# Editing a nanobody against a spruce dirigent protein

The target is a dirigent protein from Picea sitchensis, or possibly one domain of it: MASSLLFPTLAMGMATLVMAAAGEGEMNMVFYMHDNLIRNNDETAFPVAGMNGSSSDPGKFGTLVVFSDVINERPQMNESNSHNIVGLAKGMYVNTNPVTGLHFLMVFTVVFQSKEYNGSSLEMQGTARFDQPTSEYAVVGGTGKFRFARGYALSTTESIYRGNAVMKLNTTFRTT

The starting nanobody, numbered sequentially along its chain, is: EVQLVESGGGLVQAGGSLRLSCVASGIDISDDILAWYRQPPGNERDWVATISERGSEYADSVKGRFTVSRDNAKNTLYLQMNSLEPEDTATYYCWDRMTNIWGQGTLVTVSS

Co-folded model of the target and the binder:
């Protein structure tokens, strides 16, 4: 089936994650995580706990946020992210910096919804450092087609506006 | 539209002081997250200091010698550098977290 997209594949005019070989036995994926903390009716991230009566401000030390963020191939922040969806990033982050509030422990699963990898996951953990242009997360595991995954993801900010962020994840990992 | 312009660099003898400025336009830096970075000759860009609404942090190599501050009325970020050492020689950049924009840099040379 010829697609009108840049990657003509199958069946369903949906986004296809482009895999590039980064080296022998390595896989590389580039995708965008859309974290919508404060928006009308389309929030993907919610503060759920915090220190002593201060549970709603992600910028405060100890605030815990639970999220289910869209992962797609689009860097642009917009209200409709239904196109080119690769999957979801599901997990939590907690503010771990008592001085500036700019460091977060990230723990999350990338659950793929693409045709080739539907239902497989990568498991990620590391520190998001909002006072630095790049953060690194470890790929600590995977499920399904990504069993035994180990690697890293480099996270850079594409944009931040009114509590919403788009983060580029450049992920490199091996499954063997 | 959004621009950060550093100034105040120059040649200074070890033990001296300089004050760098970073003037922002196209954004309001009140309650923004701003940082200073430096790139020594032939090296990668290193974090120096960050200022946010909640406080300031410093790299260990500059603690007690450098102070980051801002003047919201002038929309300007500052770096006060005291007790300068030759190892502080670098191009200094300001960086805005909200826009991910860098300035073009200002050169600081510390002679022994």
């Amino acid at each position: 089936m010829a697609s009108s997209l840049l990657f003509p594949t199958l069946a369903m005019g949906m986004a296809t994650l482009v895999m590039a070989a980064a080296g022998e036995g390595e896989m590389n994926m580039v995708f965008y995580m859309h974290d919508n903390l404060i928006r009308n009716n389309d929030e993907t991230a919610f503060p759920v706990a915090g220190m002593n009566g201060s549970s709603s401000d992600p910028g405060k030390f100890g605030t815990l946020v639970v999220f289910s963020d869209v992962i797609n191939e689009r860097p642009q922040m917009n209200e409709s992210n239904s196109h080119n969806i690769v999957g979801l990033a599901k997990g939590m982050y907690v503010n771990t910096n008592p001085v500036t509030g700019l460091h977060f422990l990230m723990v999350f699963t990338v659950v793929f919804q693409s045709k080739e990898y539907n239902g497989s996951s990568l498991e990620m953990q590391g520190t998001a450092r909002f006072d630095q242009p790049t953060s690194e997360y470890a790929v600590v595991g995977g499920t399904g087609k990504f069993r035994f995954a180990r690697g890293y993801a480099l996270s850079t900010t594409e944009s931040i506006y009114r509590g919403n962020a788009v983060m580029k994840l450049n992920t490199t990992f091996r499954t063997t | 539209e959004v621009q950060l312009v550093e100034s105040g660099g120059g040649l200074v003898q070890a033990g001296g002081s300089l004050r760098l400025s970073c003037v922002a336009s196209g954004i309001d830096i009140s309650d923004d997250i701003l940082a200073w970075y430096r790139q020594p000759p032939g090296n990668e860009r290193d974090w120096v200091a960050t200022i946010s609404e909640r406080g300031s942090e410093y790299a260990d190599s500059v603690k007690g010698r450098f102070t980051v501050s801002r003047d919201n009325a002038k929309n300007t970020l500052y770096l006060q550098m005291n007790s300068l050492e030759p190892e502080d020689t670098a191009t200094y950049y300001c960086w805005d977290r909200m826009t991910n924009i860098w300035g073009q840099g200002t050169l600081v040379t510390v002679s022994s």

Every structure and outcome here is a computed prediction, and none has been tested in an experiment.

## 1. G55R

Where G55R is made, the binder's predicted affinity slips below that of the starting design, our first reference. Gly55 sits in the binder's CDR2 loop and only grazes the target's Val99 and Thr100. With arginine there, the model cannot place the binder with confidence. Glycine takes up little room and allows unusual backbone angles, and the loop may need either property.

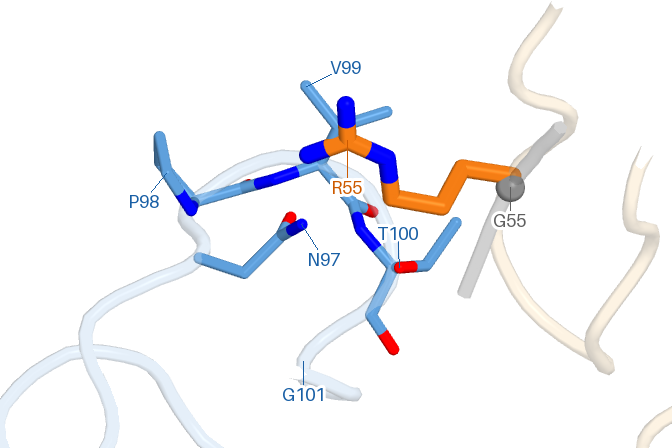
G55R laid onto the reference pose near target Val99 and Thr100, with the old residue in gray, the new one in orange and the target in blue. Dashes in these pictures mark polar contacts in a single prediction; a bond that most other predictions lack is treated as absent in the text.

## 2. E57S

From what the model says, E57S likely diminishes binding. The binder's Glu57, also in CDR2, hydrogen bonds to target Asn97 and Thr100, but lies close to the like charge of target Asp131. Serine removes that potential repulsion, yet no reliable pose emerges. It is probably too short to make the same bonds.

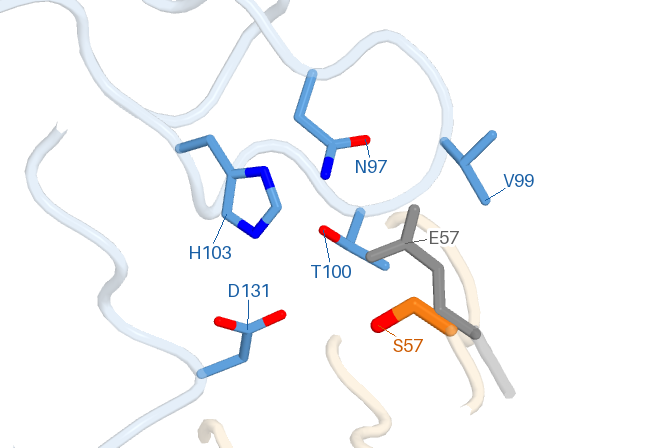
E57S beside target Asn97, Thr100 and Asp131.

## 3. S52R

In the prediction, S52R renders the binder less sticky toward the target. Ser52 in CDR2 makes only slight contact with target Thr100 and Leu102, and the arginine variant's placement is uncertain. Light contact need not mean spare room: a long, charged side chain may simply not fit against this target loop.

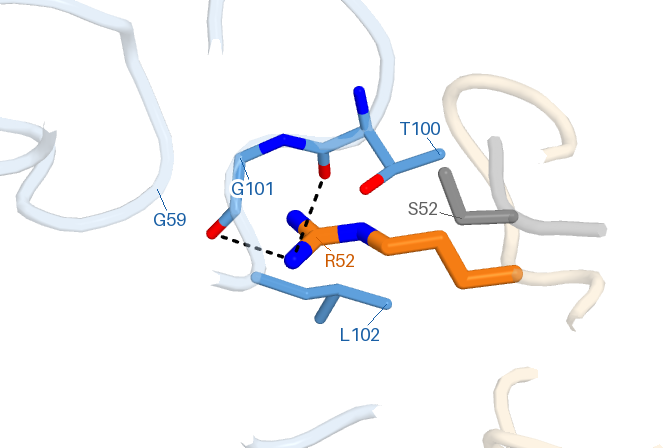
S52R with target Gly59, Thr100 and Leu102.

## 4. A35V

Predicted binding strength for the A35V variant seems far higher than for the reference. Ala35, at the end of CDR1, hardly reaches target Asp131, whereas valine packs against it. The two extra methyl groups plausibly fill a small gap, and a compact, branched side chain loses little freedom in doing so. This variant becomes the reference.

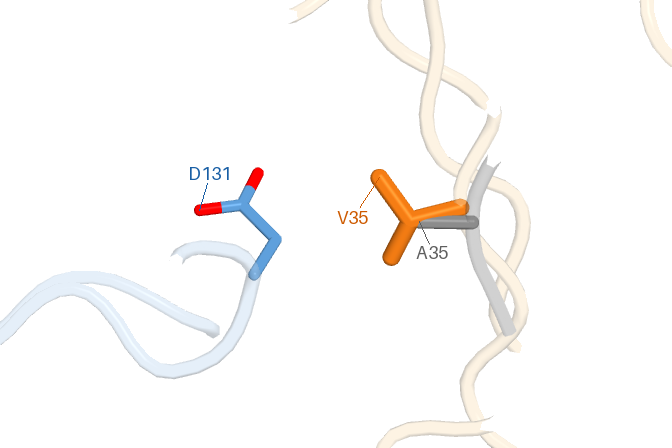
A35V next to target Asp131.

## 5. G55D

With G55D, the binder's computed affinity drops sharply. Glycine's glancing contact with target Val99 and Thr100 gives way to a complex the model cannot resolve. A positive and a negative side chain have now both fared poorly here, which points to space or backbone shape more than to charge.

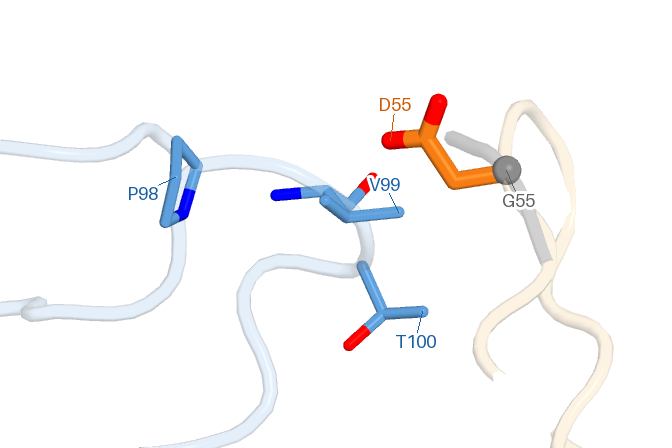
G55D overlaid on the reference pose near target Pro98, Val99 and Thr100.

## 6. T50S and R54Y

According to the model, T50S and R54Y together likely enhance binding. Both are in CDR2. Serine at 50 hydrogen bonds to and packs against target Asp131, just as threonine does in the reference. Arg54 forms a salt bridge with target Asp57, bonds to the backbone of Gly59, and rests on Gly59 and Thr100. Tyrosine trades those polar links for a hydrogen bond to Asp57 and extends the packing to Lys60.

Nearby, the binder's Ser52 and Glu57 gain packing against target Thr100, although its Glu53 now approaches the like charge of target Asp57. A flat ring may suit this loop surface well, but neither edit is tested alone, so the credit stays with the pair. Both go into the new reference.

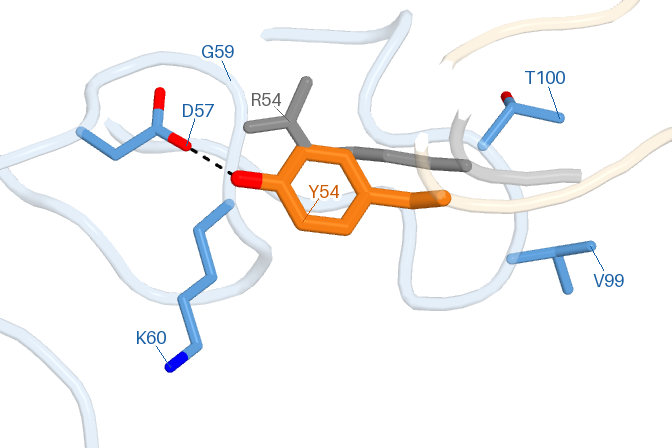
R54Y among target Asp57, Gly59, Lys60 and Thr100.

## 7. Y54E

As modelled, Y54E makes the binder much less sticky toward the target. Tyr54 bonds to target Asp57 and covers Gly59, Lys60 and Thr100, while glutamate yields no dependable pose. Arginine and tyrosine can both donate a hydrogen bond to Asp57. Glutamate would probably repel it, and offers less surface for packing.

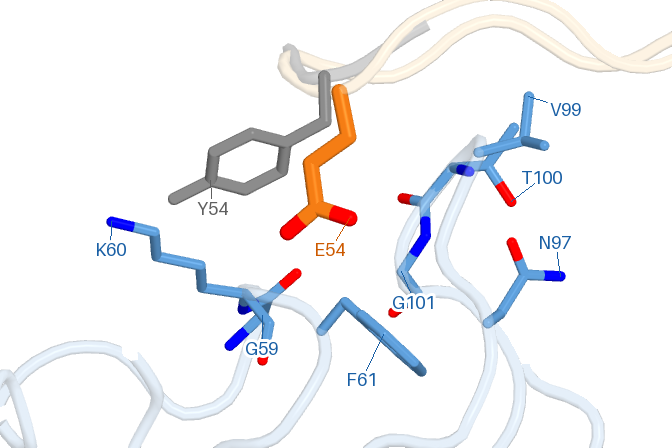
Y54E superimposed on the reference pose near target Gly59, Lys60 and Thr100.

## 8. E57S on the current reference

Binding for this E57S variant is predicted to be far weaker than for the reference. The binder's Glu57 now packs on target Val99 and Thr100 as well as bonding to Asn97 and Thr100. Serine again leaves the placement unresolved, suggesting that the edits adopted since variant 2 cannot stand in for these contacts.

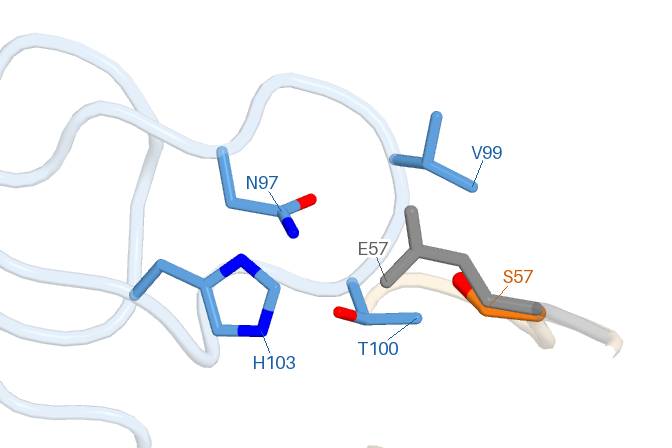
E57S laid onto the reference pose beside target Asn97, Val99 and Thr100.

## 9. R97W and N100W

Where R97W and N100W are made together, predicted affinity falls steeply. In the binder's CDR3, Arg97 packs on target Phe130 and hydrogen bonds to its backbone and to Thr157, while Asn100 merely brushes Thr157. With two tryptophans, the model finds no convincing arrangement. Lost bonds or added bulk could be responsible, and the two edits cannot be separated.

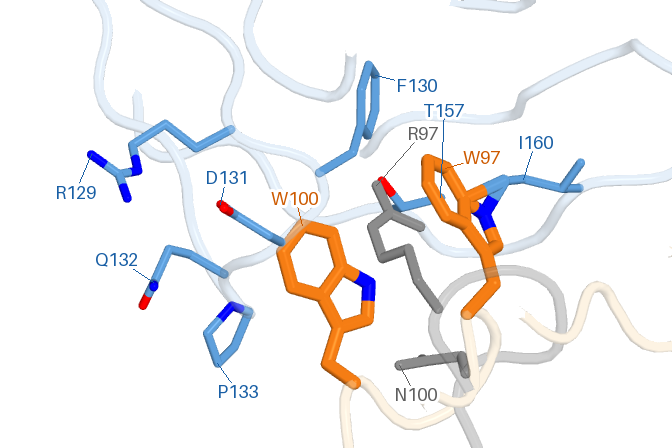
R97W and N100W near target Phe130, Pro133, Thr157 and Ile160.

## 10. V35N and M98Y

From what the model says, combining V35N with M98Y likely diminishes binding a great deal. Val35 packs on target Asp131, and Met98 in CDR3 only skims target Ile160. The variant has no trustworthy pose. Asparagine puts a polar group where a small hydrocarbon fits, and tyrosine replaces a flexible chain with a rigid ring, so either could be the cause.

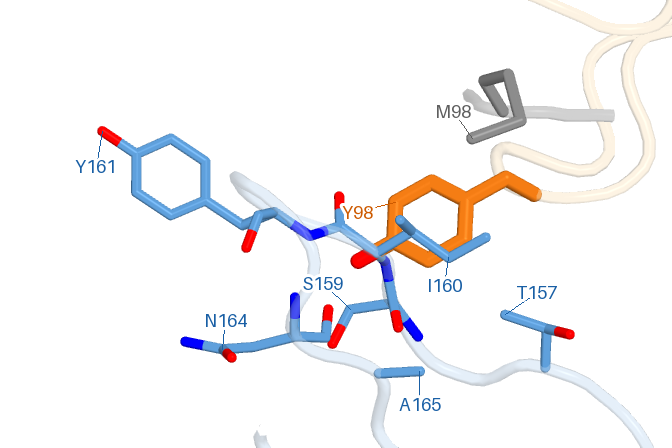
M98Y overlaid on the reference pose near target Thr157, Ile160 and Tyr161.

## 11. I33Y

In the prediction, I33Y leaves the binder far less sticky toward the target. Ile33 in CDR1 nestles against target Leu102 and Phe130, a natural hydrophobic match. With tyrosine, the model loses confidence in the complex. The longer ring and its polar tip may not fit the space between those residues.

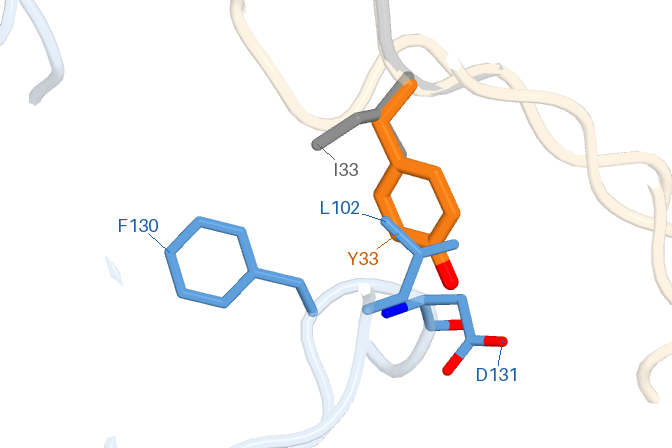
I33Y placed on the reference pose by target Leu102, Phe130 and Asp131.

## 12. E57N

Computed binding strength for the E57N variant seems much lower than for the reference. Asparagine can form hydrogen bonds, yet no firm pose replaces the one in which the binder's Glu57 engages target Asn97, Val99 and Thr100. Like serine, it is shorter and neutral. Glutamate's reach, its carboxylate or both appear to outweigh any repulsion from target Asp131.

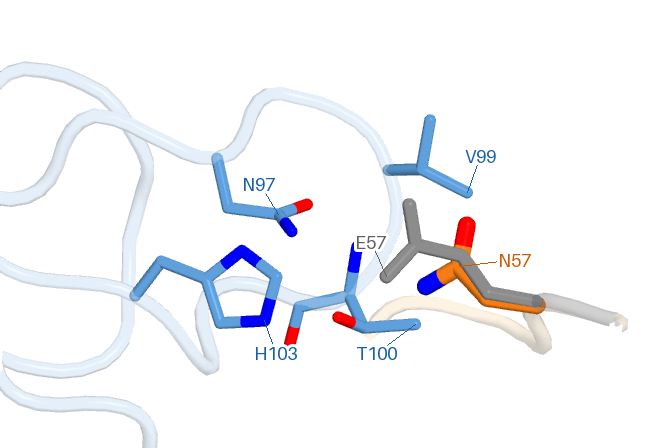
E57N superimposed on the reference pose near target Asn97, Val99 and Thr100.

## 13. R97H and N100D

With R97H and N100D, the binder's predicted affinity drops a long way. Locally, things look reasonable. Histidine keeps arginine's kinds of contact with target Phe130 and Thr157, adds a bond to the Gln132 backbone and packs on Pro133. The binder's Asp100 also packs on Pro133, where asparagine only grazes Thr157.

However, the whole binder shifts. Its Asp31 meets target Ile160 and Tyr161, and its Ile33 gains Ile160 but leaves Leu102. Val35 loses its packing on target Asp131, and Ser50 its hydrogen bond to that residue. The new contacts apparently cannot repay these losses, though which edit drives the shift is unknown.

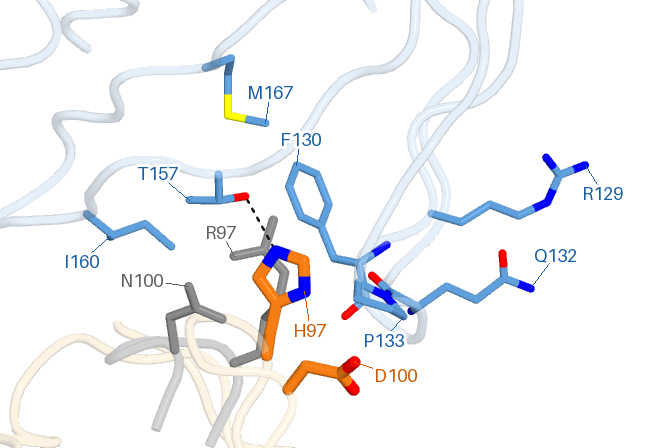
R97H and N100D with target Phe130, Gln132, Pro133 and Thr157.

## 14. S56T

According to the model, S56T likely has little or no effect on binding. Serine and threonine at this CDR2 position both make only marginal contact with target Val99 and Thr100. The extra methyl group seems to find nothing to fill or disturb, and the reference keeps Ser56.

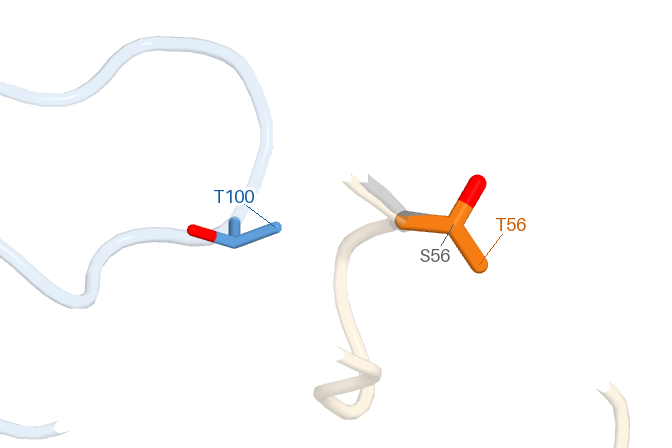
S56T near target Thr100.

## 15. V35Y

As modelled, V35Y renders the binder much less sticky toward the target. Valine packs against target Asp131, but tyrosine gives no credible pose. Alongside the gain from alanine to valine, this suggests a small gap that a large ring overfills.

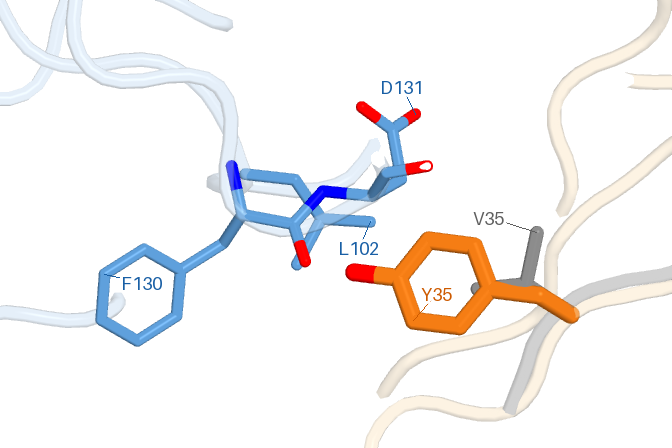
V35Y laid onto the reference pose near target Leu102, Phe130 and Asp131.

## 16. S52L

Predicted binding for the S52L variant looks far weaker than for the reference. By now Ser52 packs on target Thr100 and hydrogen bonds to its backbone. Leucine has no hydroxyl to offer, and the model cannot settle on a placement. As with arginine earlier, the likely reading is that this spot suits a small polar residue.

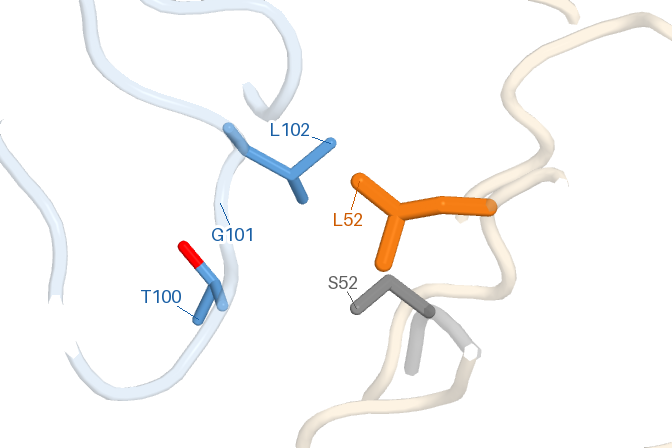
S52L beside target Thr100, Gly101 and Leu102.

## 17. M98K

Where M98K is made, the binder's predicted affinity climbs. Methionine scarcely meets target Ile160, while lysine packs against it, although the binder's Arg97 loses its bond to the target Phe130 backbone. Lysine's hydrocarbon stem can lie along a hydrophobic residue and leave its charged tip in water, which may explain the gain. This variant becomes the reference.

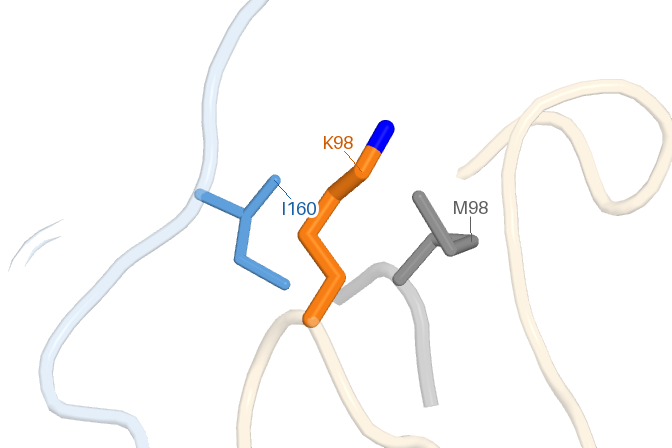
M98K next to target Ile160.

## 18. K98R

From what the model says, K98R likely diminishes binding. Arginine keeps the positive charge but makes only faint contact with target Ile160. The binder's Arg97 regains its bond to the target Phe130 backbone, evidently without making up the difference. Packing on Ile160 therefore seems to matter more than charge alone, and Lys98 stays.

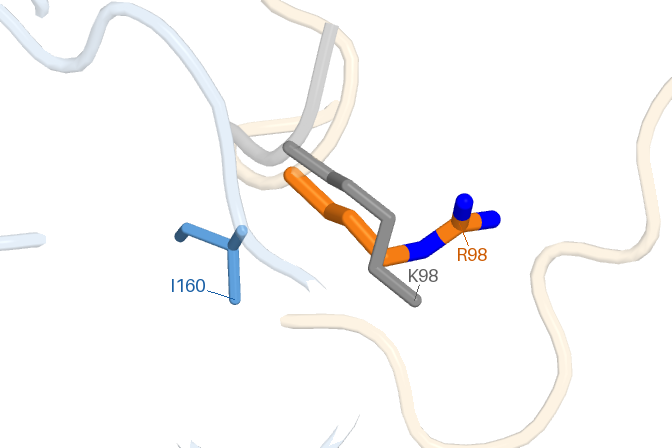
K98R next to target Ile160.

## What this target wants

The best design overall is variant 17, which carries A35V, T50S, R54Y and M98K. It has a confidently modelled interface and is predicted to bind far better than the starting design.

Its sequence is: EVQLVESGGGLVQAGGSLRLSCVASGIDISDDILVWYRQPPGNERDWVASISEYGSEYADSVKGRFTVSRDNAKNTLYLQMNSLEPEDTATYYCWDRKTNIWGQGTLVTVSS

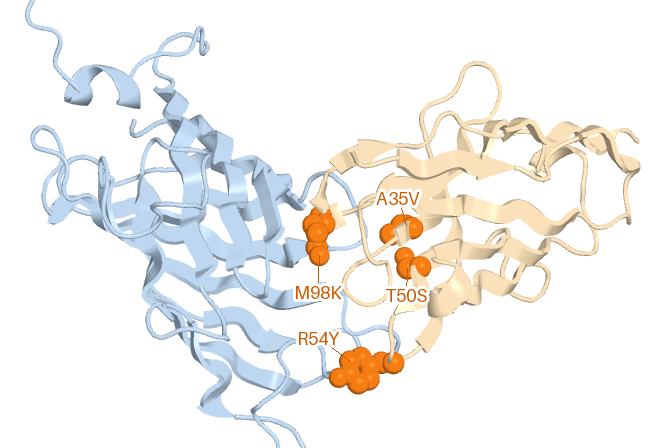
The final complex, with the target in pale blue, the binder in pale orange and the side chains that differ from the start as orange spheres.

The predictions favor a close fit around the target loop from Phe130 to Pro133. At target Asp131, the binder's Val35 supplies compact packing, Ser50 a hydrogen bond, and framework Tyr37 a bond to the backbone. The binder's Ile33 lies on target Leu102 and Phe130, its Trp95 spans Asp131 to Pro133, and its Trp102 covers Pro133. Tyr37 and the two tryptophans are never edited, so their importance is inferred from contacts alone.

Along the target loop from Asn97 to Thr100, the model prefers a small polar serine at binder position 52, glycine at 55, whose backbone bonds to that of target Val99, and a full-length glutamate at 57. Position 56 accepts serine or threonine. Position 54 appears to suit a large hydrogen bond donor facing target Asp57, with tyrosine favored when paired with Ser50.

In CDR3, the favored residues are long and flexible: Arg97 against target Phe130 and Ile160, and Lys98 along Ile160.

The predictions argue against large rings at binder positions 33 and 35, bulk at 52, charged replacements for Gly55, an acid at 54 and shorter neutral residues at 57. They also discourage gaining CDR3 contacts at the price of pulling Val35 and Ser50 away from target Asp131.